Mutating a nanobody against a Paenibacillus signal peptidase

The target is an endoplasmic reticulum-type signal peptidase from Paenibacillus, or possibly one domain of it: MLASKGYVDIPSHGVSMFPLIRTGNICRFEPFSAERLQAGDILLYLSDKGVLVGHRYCRQTRENGRTLFICKGDSQDYDDPPLTSEQLLGRLVSIRKGRVELRADGLLLAGWGKIIIRLPLLSTGIHWYLRAARKLRGMKAVT

The starting nanobody, numbered sequentially along its chain, is: DVQLVESGGGLVQPGGSLRLSCAASESIASAGFMAWYRQGPGEQRELVAVILRSGSTGYADSVKGRFTISRDNAKNMVYLLMSNLRPEDTAVYYCNRYMEPPWGQGTQVTVSS

A model of the two together, with the target as the first chain:
Amino acid sequence: MLASKGYVDIPSHGVSMFPLIRTGNICRFEPFSAERLQAGDILLYLSDKGVLVGHRYCRQTRENGRTLFICKGDSQDYDDPPLTSEQLLGRLVSIRKGRVELRADGLLLAGWGKIIIRLPLLSTGIHWYLRAARKLRGMKAVT
Amino acid sequence: DVQLVESGGGLVQPGGSLRLSCAASESIASAGFMAWYRQGPGEQRELVAVILRSGSTGYADSVKGRFTISRDNAKNMVYLLMSNLRPEDTAVYYCNRYMEPPWGQGTQVTVSS
């Protein structure tokens, strides 16, 4: 009998979650309950344009009796378009960086999540750092 | 519990096409999303394609433009049309809801010259 957890592994592309998640890191996502989401969690979602996106959950809001979820990339100074619960596919549980695995509930990842959400100028600083570094690294946007 | 039976796999040459089917024992119309996953030899299970209740679809970068997911709620079927197959597409393919057990036995796709 196969006793397997529900999860998917997604290789990261682009720089929208720089510096914590970088191109080539392997991100593991698991099912979750929307009622148990906390600001700072990283969600895998399907955008309206059919793109799989892994961005940081910031907050929820209500419109016309619907709950909507607001996410943002760590290196972005703007919110993603609002998401319905149907578009949310999973929650990050770990990041593998070569031979090292960081857990989402560990001090480093959880601490960064709280900091980046509470200090929006930090995202702005990361954004401008990446523009300056572009000719050195050939960085790509997450698609 | 809903039973999901994958079929349609086989041996195919590079560049070939296959259509995988996933038959559900009960209605899948209310499922939030359905998805195809694959697991190659010695590899972790990866998401290949997803189709939402709304009909919206998404694909892993490795298969974009080559694979198409669809669903037929009247027949309780989910399909994966695979075109321009490559050796790296060789894997056991699984259909499931919400990444949750139980998994079916899957259907083997082997792409070899």

All structures and effects described here come from computational prediction, and none has been confirmed by experiment.

What happens when the nanobody's CDR2 loop takes L52W and S56K? The mutant is predicted to bind far worse than the template, the best design so far, which here is the starting nanobody. Binder L52 nestles against target L46, E86 and Q87, while S56 just grazes target L46. The mutant has no reliable pose. Tryptophan may be too bulky for the leucine's place, but the two substitutions cannot be judged separately.

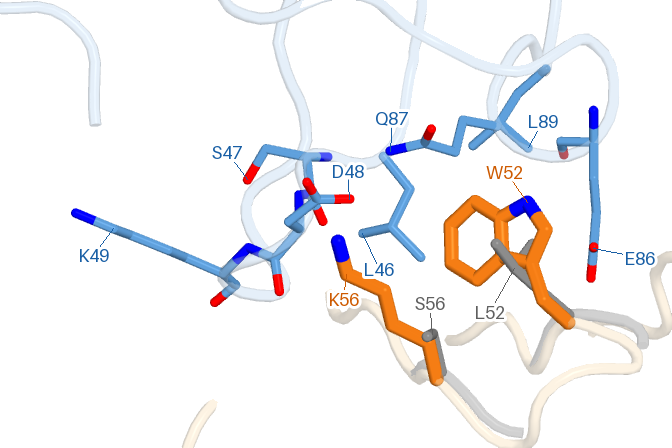
L52W and S56K laid onto the template's pose, with old side chains in gray, new ones in orange and target residues, including L46, D48, E86 and Q87, in blue. The close-ups each come from a single predicted structure, whose polar contacts are dashed; the discussion ignores those that don't recur across predictions.

How do T57G and G58P fare, further along CDR2? This mutant is expected to be a much weaker binder. Both original residues only brush target L46 and G50, yet the nanobody can no longer be placed with confidence. Glycine loosens a backbone and proline constrains it, so the cost may lie in the shape of the chain.

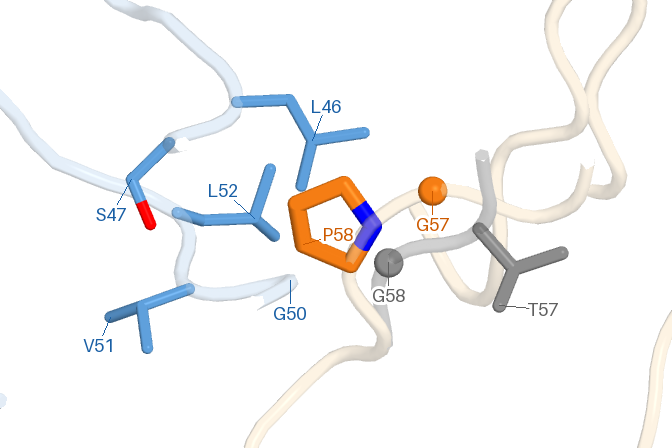
T57G and G58P laid onto the template's pose, near target L46, G50 and L52.

What does G58R do alone? It too is predicted to bind far worse. The glycine's faint contact with target L46 and G50 gives way to an uncertain pose. Glycine has only a hydrogen for a side chain, and there may be no room for a long, charged arginine.

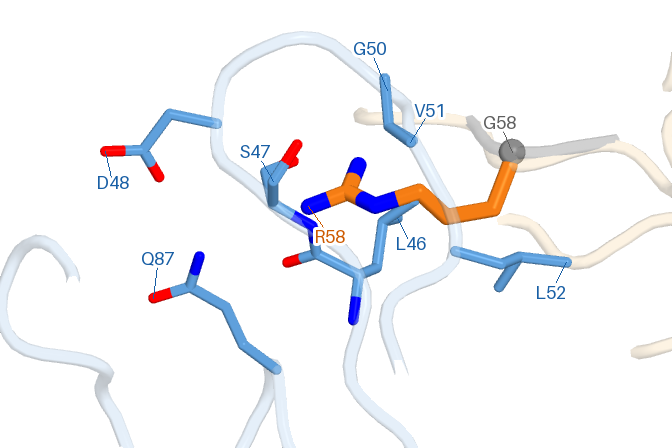
G58R overlaid on the template's pose, with target L46, D48, G50 and L52.

And the opposite charge, G58D? Again a much weaker binder is expected, with no dependable pose. Since both charges fare badly, the sign of the charge is unlikely to be the issue. A need for glycine's small size or backbone freedom would fit arginine, aspartate and the earlier proline alike.

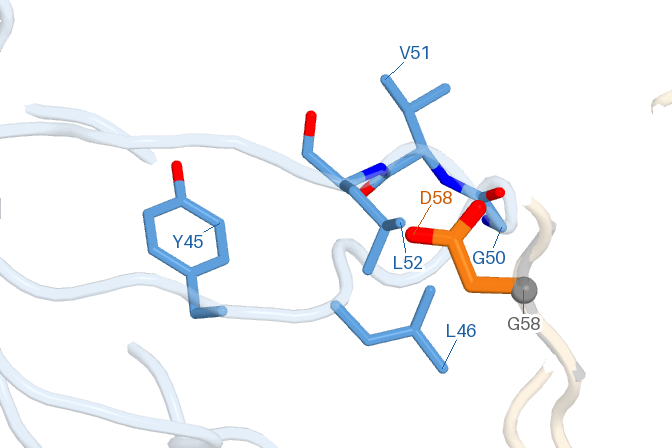
G58D overlaid on the template's pose, with target L46, G50 and L52.

What comes of pairing V50P with S54G in CDR2? The pair is predicted to bind worse. In the template, V50 rests on target L89 and S54 makes a backbone hydrogen bond to target E86. The mutant's placement is too uncertain to show what becomes of either contact, though proline could distort the backbone and glycine could make the loop floppier.

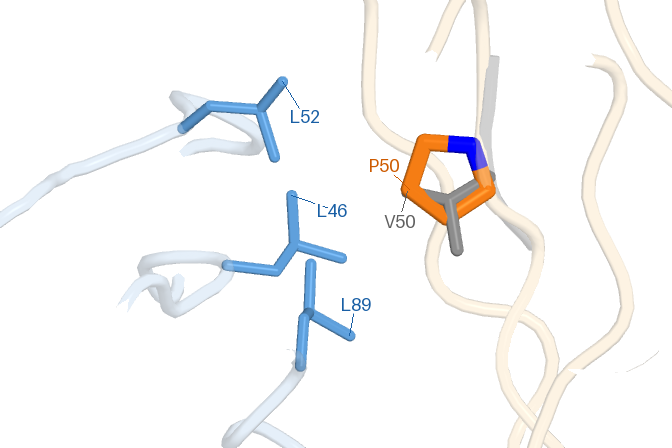
V50P beside target L46, L52 and L89.

How does the same loop respond to L52R with S54F? The result is expected to be a far weaker binder. The leucine lying against target L46, E86 and Q87 becomes charged, and the small serine bonded to E86 becomes a large aromatic. Arginine could in principle pair with that glutamate, but no credible pose emerges to support the idea. Either substitution could be responsible.

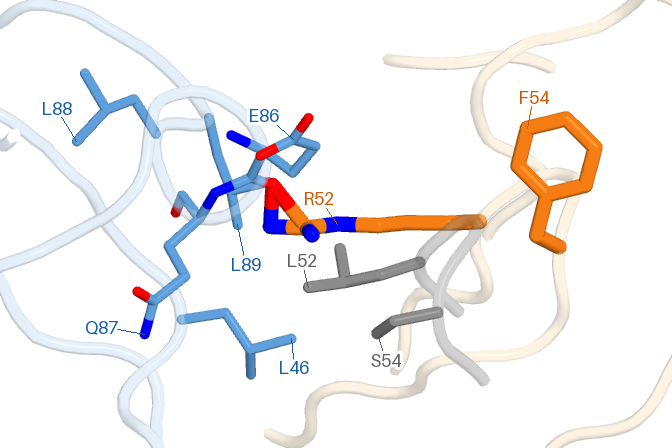
L52R and S54F with target L46, E86, Q87 and L89.

What about V50L in CDR2 together with Y98P in CDR3? This mutant is predicted to bind worse. Binder V50 sits against target L89, and Y98 makes only glancing contact with target P31. Leucine adds bulk and proline restricts the CDR3 backbone, but without a trustworthy pose the contacts cannot say which matters.

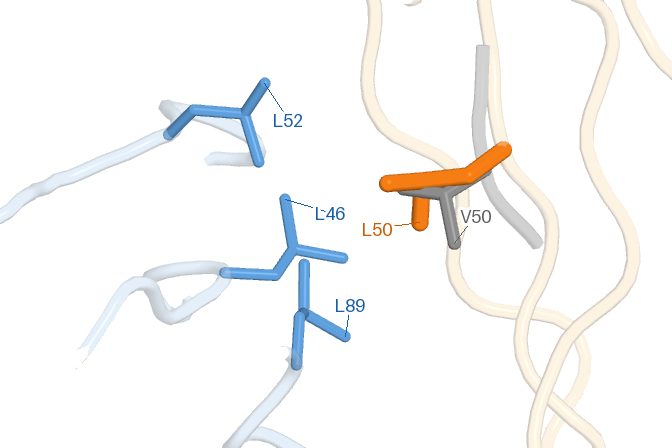
V50L with target L46, L52 and L89.

What is the effect of M99N in CDR3? A weaker binder is expected. The methionine lies across target G6, Y7, V8 and P31, a largely nonpolar patch that suits a flexible, greasy side chain. Asparagine is shorter and polar, so it probably covers this patch poorly, and the mutant finds no convincing pose.

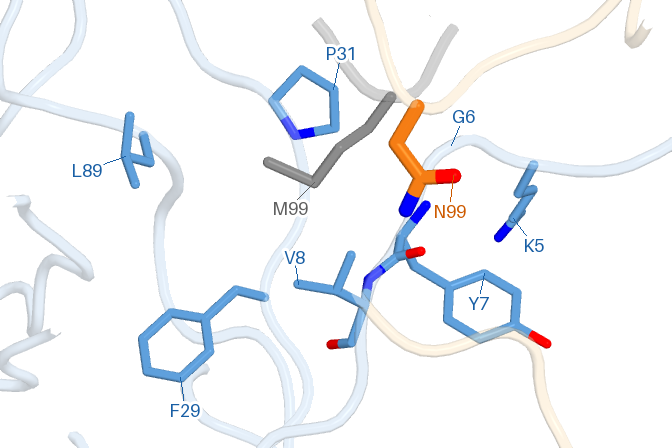
M99N laid onto the template's pose, near target G6, Y7, V8 and P31.

What if M99F is combined with T57I in CDR2? The mutant is predicted to bind about as well as the template, so neither substitution is adopted. F99 keeps the methionine's partners, reaches target F29, E30, L89 and G90, and forms a hydrogen bond between its backbone and that of target Y7. I57 skims target L46 and G50 as the threonine does. A broader set of contacts does not by itself make a better design.

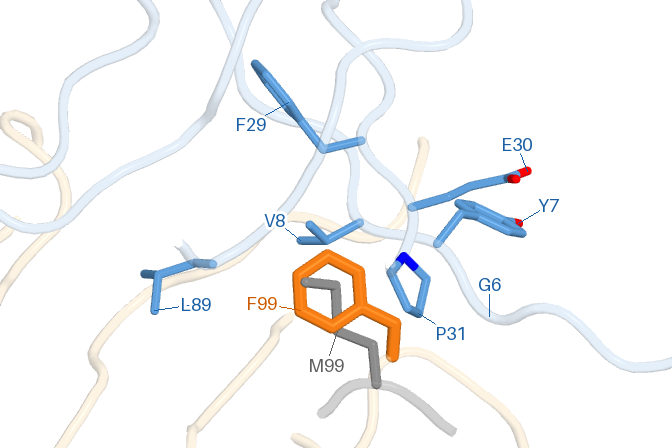
M99F among target G6, Y7, V8, F29, E30, P31 and L89.

How does G32N in CDR1 turn out? Predicted binding is essentially unchanged, and the template stays. The glycine just reaches target E86, whereas the asparagine has no lasting contact with the target. Nearby, binder R53 gains a salt bridge to E86 while binder L52 stops leaning on it, changes that may offset each other.

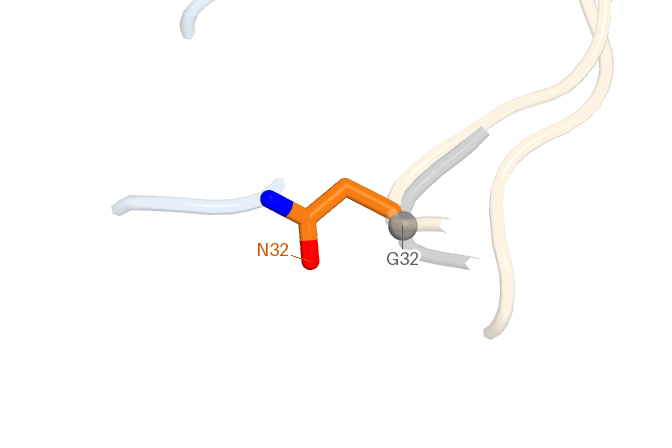
G32N, with no target residue close enough to be drawn.

What does T57I do on its own? It is predicted to bind better, and this mutant becomes the template. Position 57 still makes only light contact with target L46 and G50. The gains appear in CDR3, where M99 now meets target L89 and P101 meets target G6. Isoleucine keeps threonine's branched shape without the hydroxyl and may subtly reseat the nanobody, though its own contacts do not explain the result. The comparison also suggests that M99F cancels this benefit in the earlier pair.

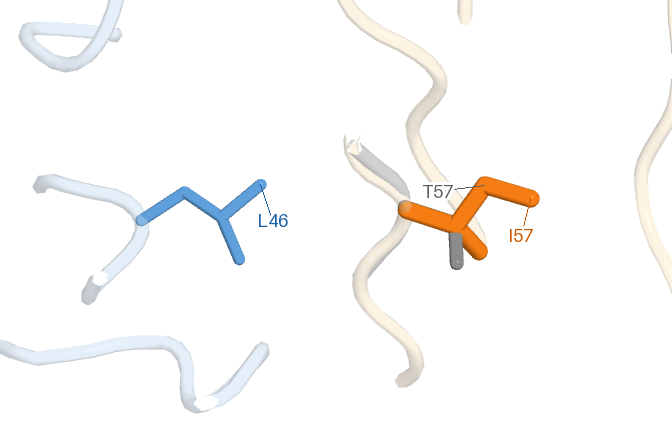
T57I next to target L46.

With I57 in place, what follows from Y98D in CDR3? This mutant is expected to be a stronger binder, and the substitution is carried forward. The tyrosine has no consistent target contact in this template, and the aspartate merely grazes target P31. Elsewhere, binder R45, E100 and W103 settle against target Y7, P31 and G6, respectively. The hydrogen bond from S54 to target E86 is lost, as are the contacts of M99 with target L89 and P101 with target G6. The benefit therefore seems indirect, perhaps because removing a bulky ring lets CDR3 and the framework sit differently.

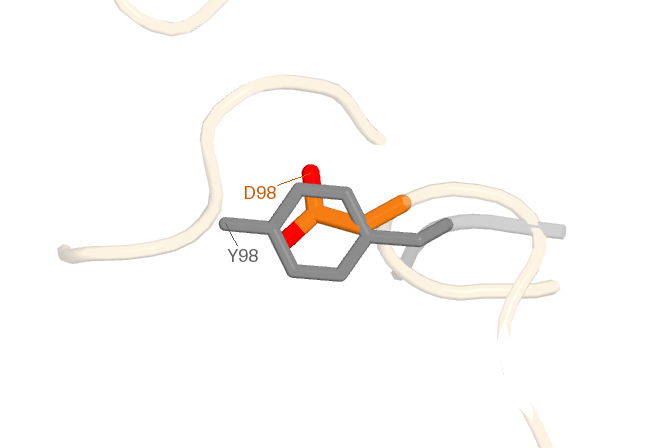
Y98D, with no target residue near enough to be shown.

How do the neighboring CDR3 substitutions M99F and E100F perform? Together they are predicted to bind far worse than the template. F99 keeps target V8, E30 and P31 and adds L89 and G90, but it loses target Y7, as does binder R45. F100 lies on target P31, just as the glutamate does. The rigid ring at 99 may draw the nanobody away from Y7, although E100F could share the blame.

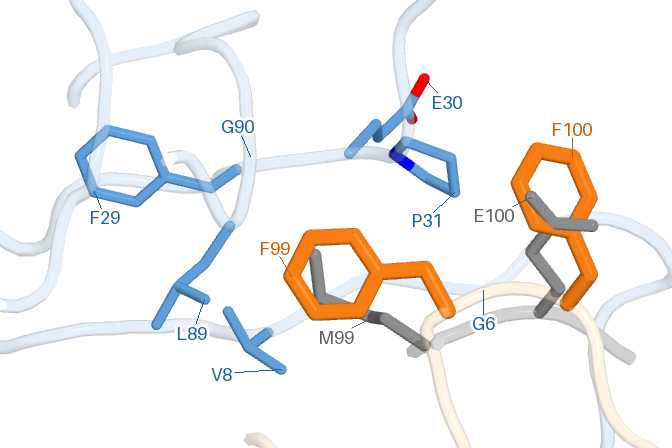
M99F and E100F with target V8, E30, P31, L89 and G90.

What do two lysines do, S56K in CDR2 and E100K in CDR3? The mutant is expected to be a stronger binder and takes over as the template. Where S56 only brushes target L46, the longer, positive K56 forms a salt bridge with target D48. K100 keeps the contact with target P31. Binder L52 also regains target E86 and Q87, and S54 recovers its backbone hydrogen bond to E86. The salt bridge plausibly anchors CDR2, but neither lysine is tested alone. Since K56 is accommodated here, L52W looks the likelier problem in the first mutant, albeit on a different template.

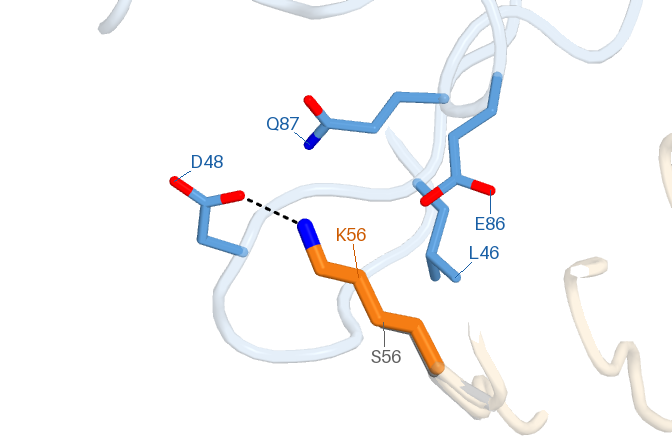
S56K with target L46, D48, E86 and Q87.

What does M99F do as a single substitution? It is predicted to bind far worse, so the methionine stays. M99 touches target Y7, V8, E30 and P31, while F99 keeps V8 and P31 but trades Y7 and E30 for L44 and L89. This time the loss belongs to the phenylalanine alone. Taken with M99N, it suggests that the site needs flexibility as well as nonpolar character.

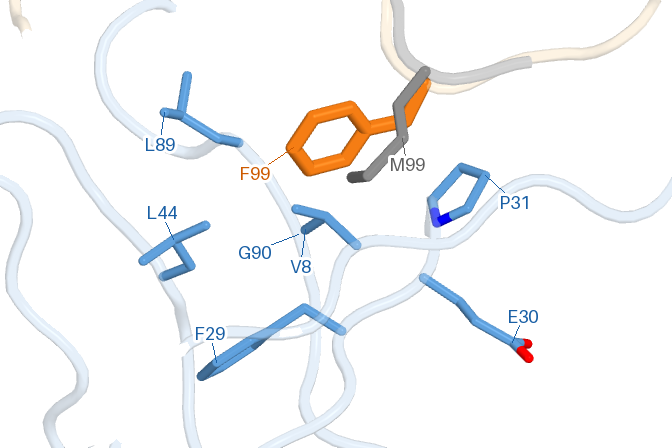
M99F among target V8, E30, P31, L44 and L89.

The best design overall carries S56K, T57I, Y98D and E100K. It is predicted to bind far better than the starting nanobody, with moderate confidence in the modelled interface. Its sequence is: DVQLVESGGGLVQPGGSLRLSCAASESIASAGFMAWYRQGPGEQRELVAVILRSGKIGYADSVKGRFTISRDNAKNMVYLLMSNLRPEDTAVYYCNRDMKPPWGQGTQVTVSS

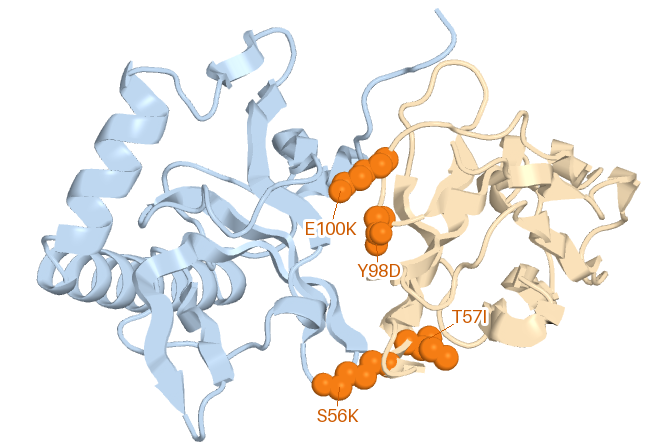
The whole final complex, with the target in pale blue, the binder in pale orange and the side chains that differ from the start as orange spheres.

For this target, the predictions favor a binder that engages through both its loops and its framework. In CDR3, they favor a flexible, nonpolar methionine at 99 against target Y7, V8, E30 and P31, with aspartate preferred to tyrosine at 98 and lysine accommodated at 100. In CDR2, they favor leucine at 52 against target L46, E86 and Q87, a small serine at 54 hydrogen bonding to E86, a lysine at 56 that reaches target D48, isoleucine at 57 and glycine at 58. The support for positions 52, 54, 56 and 100 comes only from paired substitutions.

Around these, binder F33, Y37, L47 and V50 offer aromatic or aliphatic surfaces to target L89, V8, L52 and L46, respectively, while binder Q44 and R45 hydrogen bond to target R28 and D9. None of these is varied alone, so their roles rest on the modelled structure. The predictions argue against charged side chains at 58 and asparagine or phenylalanine at 99, and more tentatively against large residues at 52 and new prolines or glycines in the contacting loops.